# Shaping a minibinder for ADP-ribose pyrophosphatase

ADP-ribose pyrophosphatase is an enzyme that splits ADP-ribose into AMP and ribose 5-phosphate. The site considered here spans strands, loops and helices, with charged and hydrophobic side chains close together.

Target sequence: MTLRIKPRAASSAIVRNGDRLLLVRRINPPSKDMFAFPGGRAEEGETPDETALRELHEETGIIARRPQLFATYDLPTRDAKGVLTSHYFLSVFTVETDADPLVTVGDDAADAGWYTLAEIRLLPAPESVVECAERLLA

Starting binder, 83 residues: GRDRPSREEVQKLMSAFKKENPELFPKDTKEGREAFREFIRILANGLNLESLKIDAKDYRKLSFKERASIIGRAVEERLAKER

Folding the sequences together gives this model.
């Protein structure tokens, strides 16, 4: 029996400092040890930009401003039998911060760090993260 | 010269590095996170074989396990200098 999964809204935030972008390492399955921009699922009533700013603050302690939509991704996930197991519509925002923002890792991330494009290309990261980094830093 | 592995090679080196450096990869520690970041930086910039006095032809004959050990020593040296 195939369950119908409605796409769920998610947002992420790109924080740039010079030639580096802020990425977090996930600590929970199924994406354990994958690197991504700070982000997560929308809460009831949130707009995509509100989701991006809230998740950034929750995961990293950063309070940011002026989110601007940078990219969107339609992200269905299927198991080996082709059955849809999750489906997200991801909105990715660039944001502005004070210079040299302090990062405090929240409970949902194992680590946060600043990475160059060369490093991002080598990290275990979703294609969307690499694509965004290519557009911003290349 | 410098040795710049492909993304596929990085995955194999990562697996070998974790196996060869269990003291650096306990569950989710500050030391482990620092070691991982230095590992990635070395691979992204390219391992400087000349500064390590390693012949490139000899290096390329090594298994991923052996290469991971060399990279691990480079990681430890960098972390020690930062302290």
């Amino acid at each position: 029996m195939t369950l119908r999964i409605k796409p769920r809204a998610a947002s992420s935030a790109i924080v740039r400092n010079g030639d580096r972008l802020l990425l977090v390492r996930r600590i929970n399955p199924p994406s354990k040890d994958m690197f991504a921009f700070p982000g997560g699922r929308a809460e009831e009533g949130e707009t995509p930009d509100e989701t991006a700013l809230r998740e950034l603050h929750e995961e990293t302690g950063i309070i940011a401003r002026r989110p601007q939509l940078f990219a969107t991704y339609d992200l269905p996930t299927r198991d080996a039998k082709g059955v849809l197991t999750s489906h997200y519509f991801l909105s990715v925002f660039t944001v502005e911060t004070d210079a040299d923002p302090l990062v405090t890792v929240g409970d949902d991330a194992a680590d946060a760090g600043w990475y160059t494009l060369a490093e991002i290309r080598l990290l275990p990261a979703p294609e969307s993260v690499v694509e965004c980094a290519e557009r911003l830093l290349a | 010269g410098r040795d710049r592995p492909s993304r596929e090679e990085v995955q194999k080196l990562m697996s070998a590095f974790k196996k060869e450096n269990p003291e650096l990869f306990p569950k989710d520690t500050k030391e482990g996170r620092e070691a991982f970041r230095e590992f990635i930086r070395i691979l992204a910039n390219g391992l400087n074989l000349e500064s390590l006095k390693i012949d490139a032809k000899d290096y390329r004959k090594l298994s991923f396990k052996e290469r991971a050990s060399i990279i691990g020593r480079a990681v430890e040296e960098r972390l020690a200098k930062e302290r």

The binder meets the site mainly through its first two helices and the loop between them. Each variant is built on the best design so far, the baseline, and compared with it. All structures and outcomes here are predictions, and no binding was measured.

## 1. R41H

Binder R41, in helix 2, forms a salt bridge with target E119. With histidine there, the variant ranks about level with the baseline, which stays. H41 hydrogen-bonds to the same glutamate, suggesting that a polar partner can serve without a full positive charge.

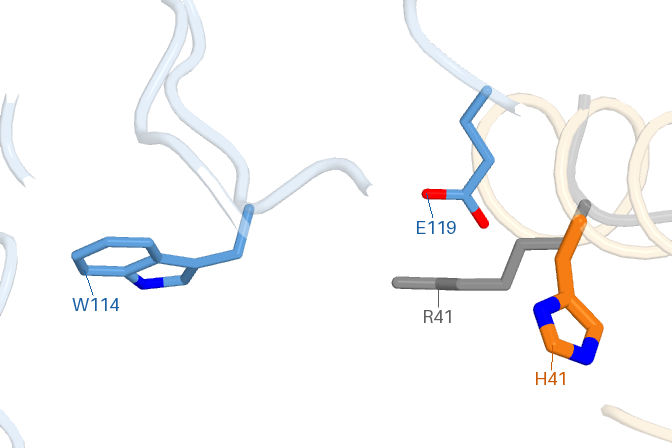
R41H near W114 and E119, with the old side chain in gray, the new one in orange and target residues in blue. In every panel, a dashed line is a polar contact in that particular model; the text goes by what most predictions agree on, which may be fewer bonds.

## 2. R7Y

In helix 1, binder R7 hydrogen-bonds to the backbone of target R121. The calculation disfavors tyrosine here. Y7 lies against target L122 but loses the hydrogen bond, and the added hydrophobic contact apparently does not make up for it.

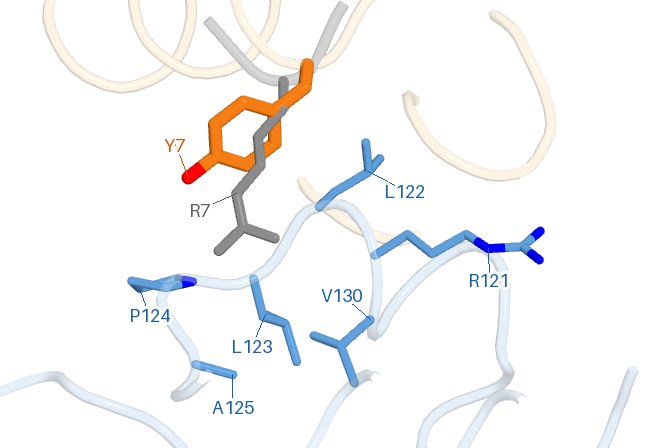
R7Y beside the target's R121 to A125 stretch and V130.

## 3. R7L/R33M

This variant replaces R7, with its backbone bond, and helix 2's R33, which rests against target D111 in a salt bridge. It ranks lower. L7 only grazes target R121 and L122, while M33 contacts target R25, F35 and D111. Binder D28 also ends up near target D33, another acid. Losing the arginines' polar links is a plausible cost, though neither change is isolated.

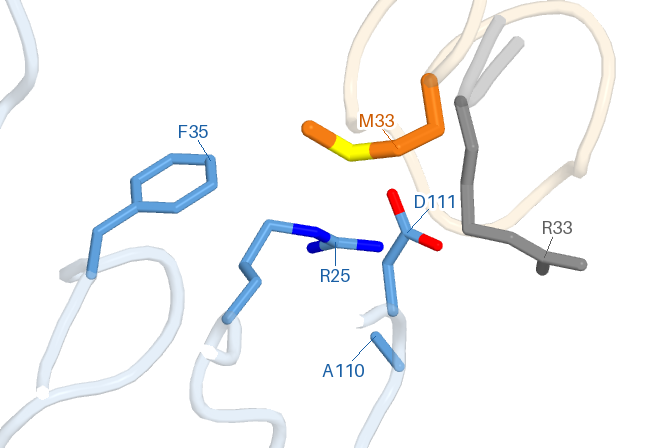
R33M with target R25, F35, A110 and D111.

## 4. R7E/D28E/R37E

Besides R7, this alters the binder's loop residue D28, paired with target R25, and helix 2's R37, which bridges to target D111 and leans on Y115. By the model, the variant is far less likely to bind, and it has no reliable placement. E37 would put an acid opposite D111, so repulsion may contribute.

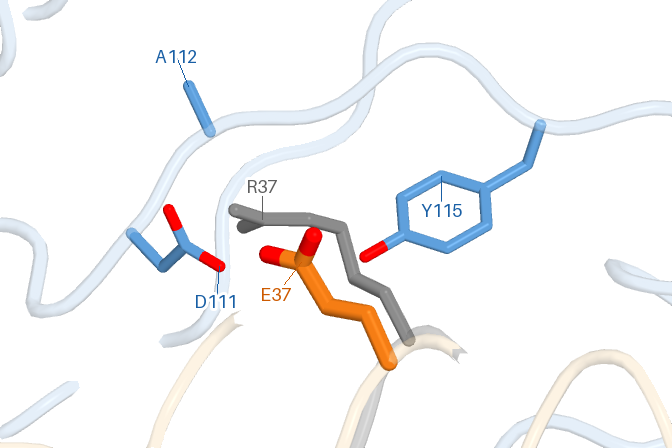
R37E laid onto the earlier pose, near target D111, A112 and Y115.

## 5. R33Q/F36K/R41Y

These changes all fall in helix 2, where R33 pairs with target D111, F36 nestles against target F35 and L123, and R41 pairs with target E119. The variant ranks far lower, with no trustworthy pose. Placing lysine on a hydrophobic patch while removing salt bridges could explain it.

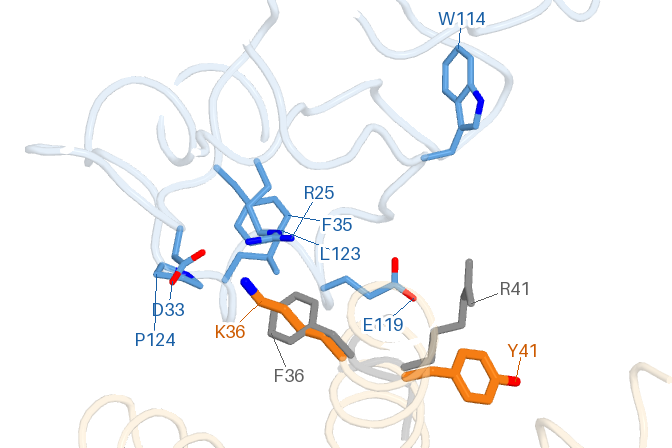
R41Y and F36K laid onto the earlier pose, with target residues including F35, E119 and L123.

## 6. R7D/D28E/R33F

The original residues here reach the target's R121 backbone, R25 and D111, respectively. The calculation strongly disfavors this combination and cannot dock it with confidence. Aspartate is a poor stand-in for arginine as a hydrogen-bond donor, but the blame cannot be divided among the changes.

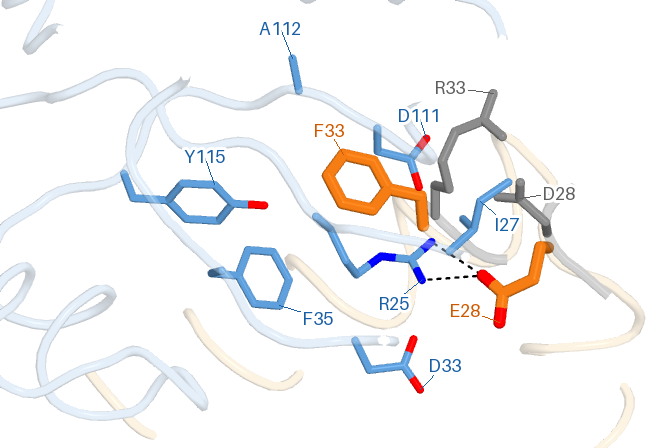
R33F and D28E among target residues including R25, D33, F35 and D111.

## 7. R33W

Now binder R33, the partner of target D111, changes alone. The variant is more likely to bind, by the model, and becomes the baseline.

The pose shifts, and W33 lies across target R25, D33 and F35. Binder D28 gains a salt bridge to target K32, though it also nears target D33, and binder F36 trades target L123 for P124. The broad ring may suit this surface, and removing a positive charge near R25 may help too.

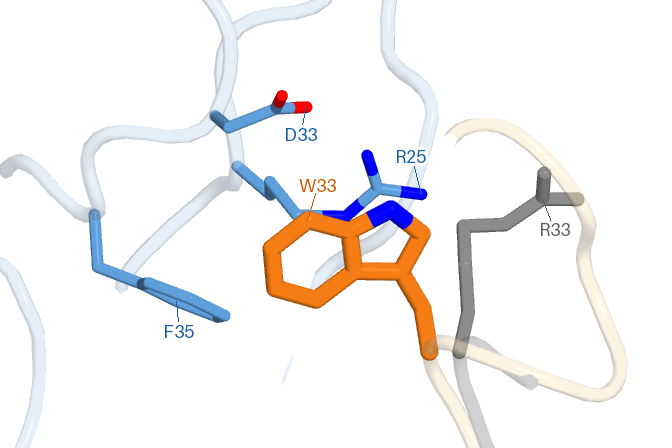
R33W with target R25, D33 and F35, the old binder laid onto the new pose.

## 8. P5V/I40L

Binder P5, in the opening loop, has no lasting target contact, while helix 2's I40 sits against target E119, L122 and L123. The pair ranks much lower. V5 brushes L122, L40 keeps the leucines but loses E119, and binder R4 approaches target R121. Removing proline may loosen the loop and allow that repulsive encounter.

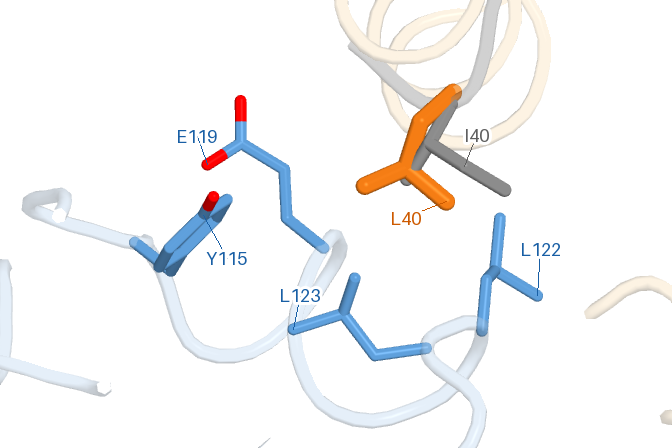
I40L with target Y115, E119, L122 and L123.

## 9. R7E/R37T/A44G

In this baseline, R7 only skims target R121 and L122, R37 holds D111 and Y115, and helix 2's A44 fits against A118 and E119. The calculation heavily disfavors replacing them this way. E7 loses touch, T37 meets target F35 instead, and G44 makes only faint contact. Binder F36 also leaves F35. The lost salt bridge and glycine's tendency to weaken helices are both likely costs.

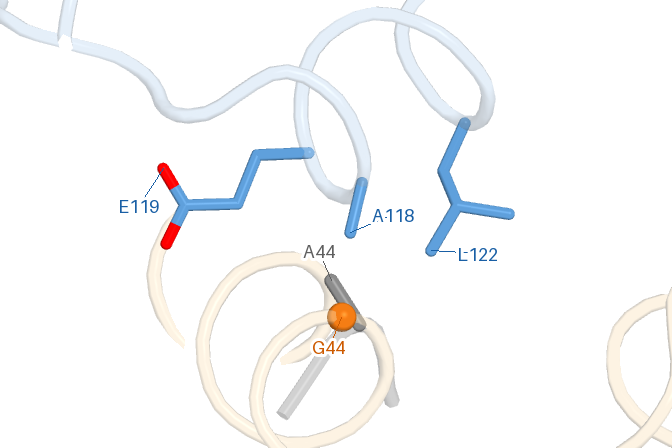
A44G facing target A118, E119 and L122.

## 10. P26A/W33N

Binder P26 is a loop residue with no regular target contact, and W33 covers target R25, D33 and F35. This variant ranks higher and takes over as the baseline.

The pose moves again. A26 stays clear of the target, but N33 hydrogen-bonds to target R25, D111 and the backbone of A110. Binder R7 and Q11 bond to the backbone of target L123 and L122, respectively, and F36 returns to L123, while the D28 bridge to target K32 goes. Asparagine both donates and accepts hydrogen bonds, which seems apt between opposite charges, although P26A may share the credit.

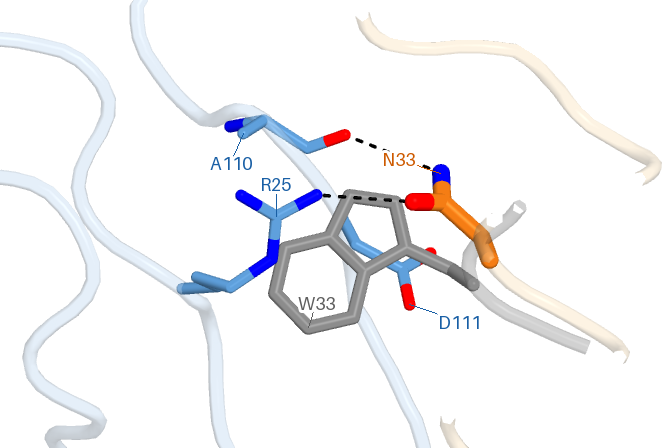
W33N with target R25, A110 and D111, the old binder laid onto the new pose.

## 11. K18R/I40L/F64A

Neither K18 in helix 1 nor F64 in helix 4 steadily touches the target, whereas I40 contacts target E119 and L123. The model rates this variant less likely to bind. L40 adds target Y115 and L122, and R18 and A64 make no stable contact, so the interface does not explain the drop.

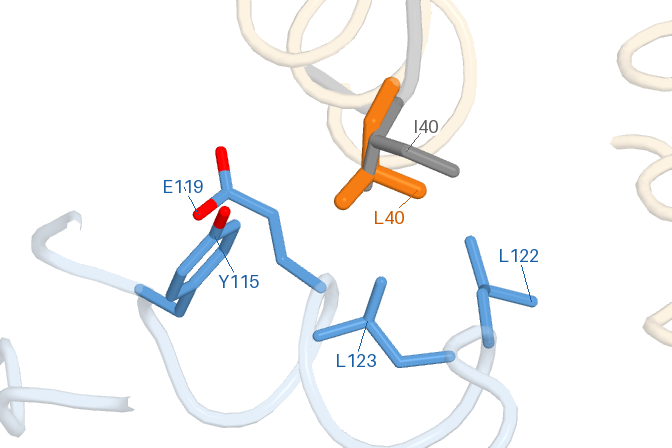
I40L surrounded by target Y115, E119, L122 and L123.

## 12. P5K/F36E/A44G

Binder P5 grazes target L122, F36 rests on F35 and L123, and A44 meets A118 and E119. The result ranks far below the baseline. K5 makes no lasting contact, G44 just skims the surface, and E36 turns to a salt bridge with target R25. Binder R2 gains target E127 and V130, but R7 loses its backbone bond and R37 leaves Y115. New charge pairs apparently cannot replace the lost packing and hydrogen bonding.

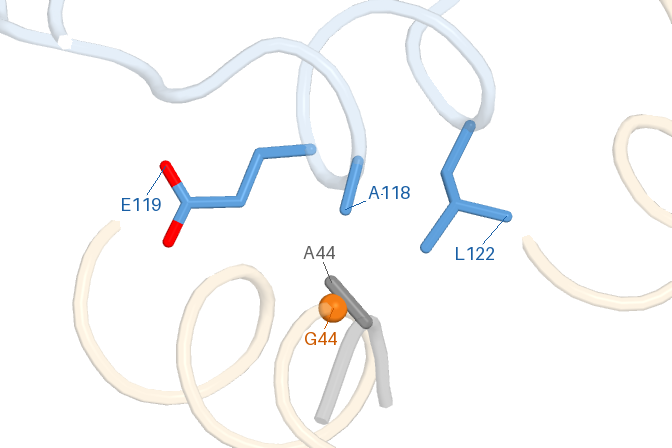
A44G opposite target A118, E119 and L122.

## 13. I40L

Here I40, next to target E119 and L123, changes on its own. The calculation shows no real preference, so the baseline stands. L40 also reaches target Y115 and L122, without evident benefit. This points to K18R, F64A or the combination as the problem in variant 11; F64A could, for example, disturb the binder's own fold.

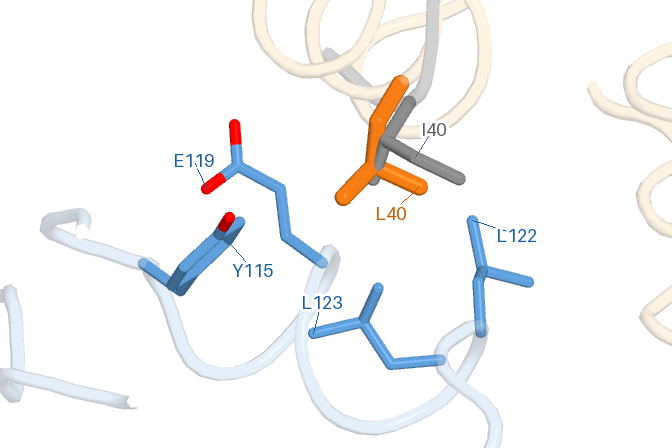
I40L alone, with target Y115, E119, L122 and L123.

## 14. M14F/D28P/R41L

Helix 1's M14 lightly touches target P124, D28 pairs with target R25, and R41 pairs with E119 while lying near the similarly charged R20. By the model, binding becomes much less likely, and no convincing pose emerges. Neither proline nor leucine can keep those salt bridges, and proline may also distort the loop.

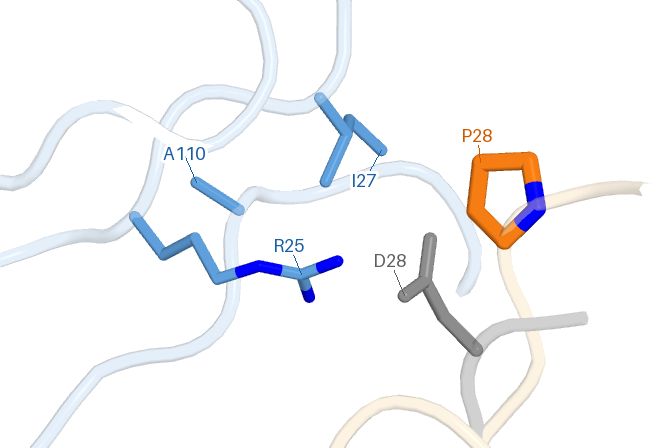
D28P near target R25, I27 and A110.

## 15. R7F/V10H/N33M

Binder R7 and V10, both in helix 1, lie against target L122, with R7 also bonded to the L123 backbone. N33 links target R25, A110 and D111. This set is strongly disfavored, and its placement is uncertain. Phenylalanine and methionine cannot reproduce those hydrogen bonds, and histidine may crowd L122.

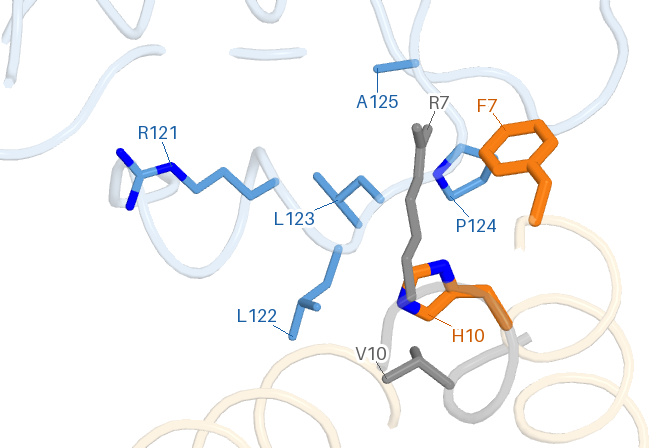
R7F and V10H laid onto the earlier pose, along target R121 to A125.

## 16. F36Y/R37M/A44K

Along helix 2, F36 contacts target F35 and L123, R37 holds D111 and Y115, and A44 sits against A118 and E119. The variant falls far down the ranking, without a dependable pose. Methionine cannot form the D111 salt bridge, and lysine may be too large for alanine's spot.

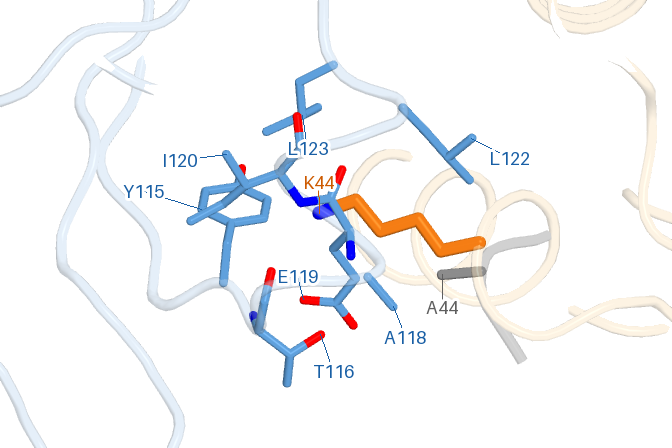
A44K laid onto the earlier pose, near target residues including A118, E119 and L122.

## 17. S6T/V10A/Y59F

Of these binder residues, only V10 consistently touches the target, at L122; S6 is in the opening loop and Y59 in helix 3. The calculation favors the variant, making it the new baseline.

A10 keeps the L122 contact and T6 brushes it, while F59 stays off the interface. Binder Q11 adds a bond to the target's L123 backbone, and K18 pairs with target D33, despite nearing R25. Binder F36 loses L123. A smaller residue at position 10 may let helix 1 settle closer, but no variant separates these changes.

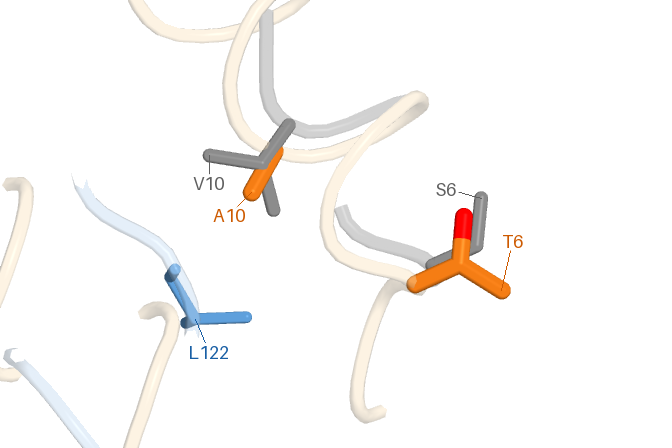
V10A and S6T beside target L122.

## 18. N33K

Binder N33 hydrogen-bonds to target R25, D111 and the A110 backbone. Lysine in its place ranks lower. K33 still touches D111 but loses the hydrogen bonds, and binder D28 slips off A110. As with the original arginine, a long, positive side chain seems a poorer match beside R25.

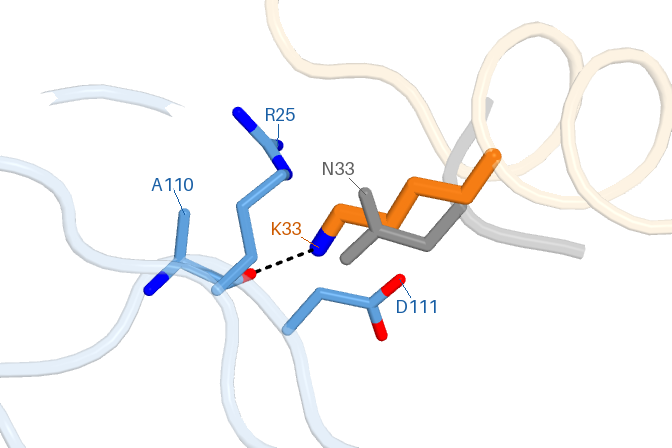
N33K with target R25, A110 and D111.

## What this target wants

The overall best is variant 17, which carries S6T/V10A/P26A/R33N/Y59F relative to the start. It ranks far above the starting design, with a confidently predicted interface.

Final binder: GRDRPTREEAQKLMSAFKKENPELFAKDTKEGNEAFREFIRILANGLNLESLKIDAKDFRKLSFKERASIIGRAVEERLAKER

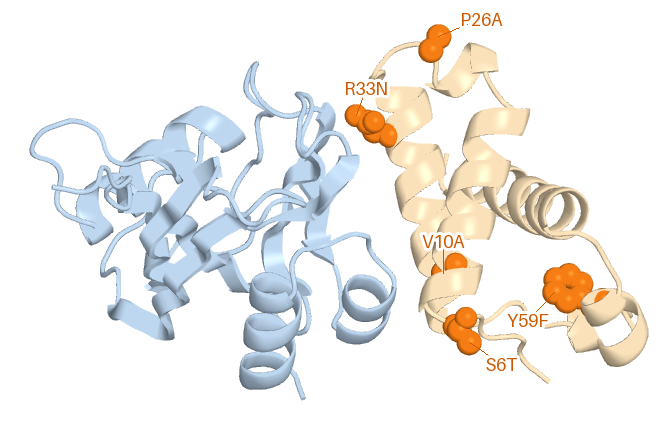
The final complex, with the target in pale blue, the binder in pale orange and side chains that differ from the start as orange spheres.

On helix 1, the predictions favor hydrogen-bond donors, R7 and Q11, facing the target backbone from L122 to A125, and a small hydrophobic residue at position 10 against L122. In the loop, the acidic D28 pairs with target R25.

On helix 2, they favor a neutral side chain at position 33, with asparagine between target R25 and D111 in the best design. F36 supplies an aromatic ring for target F35, and R37 a positive charge for D111. Position 40 accepts isoleucine or leucine against target Y115 and L123. Position 41 offers target E119 a polar partner, with arginine and histidine comparable in the starting design, and the compact A44 fits against A118.

The calculations argue against tyrosine at binder position 7 and lysine at 33. Acids at 7 or 37, charges at 36, and glycine or lysine at 44 also look risky, though those appear only alongside other changes.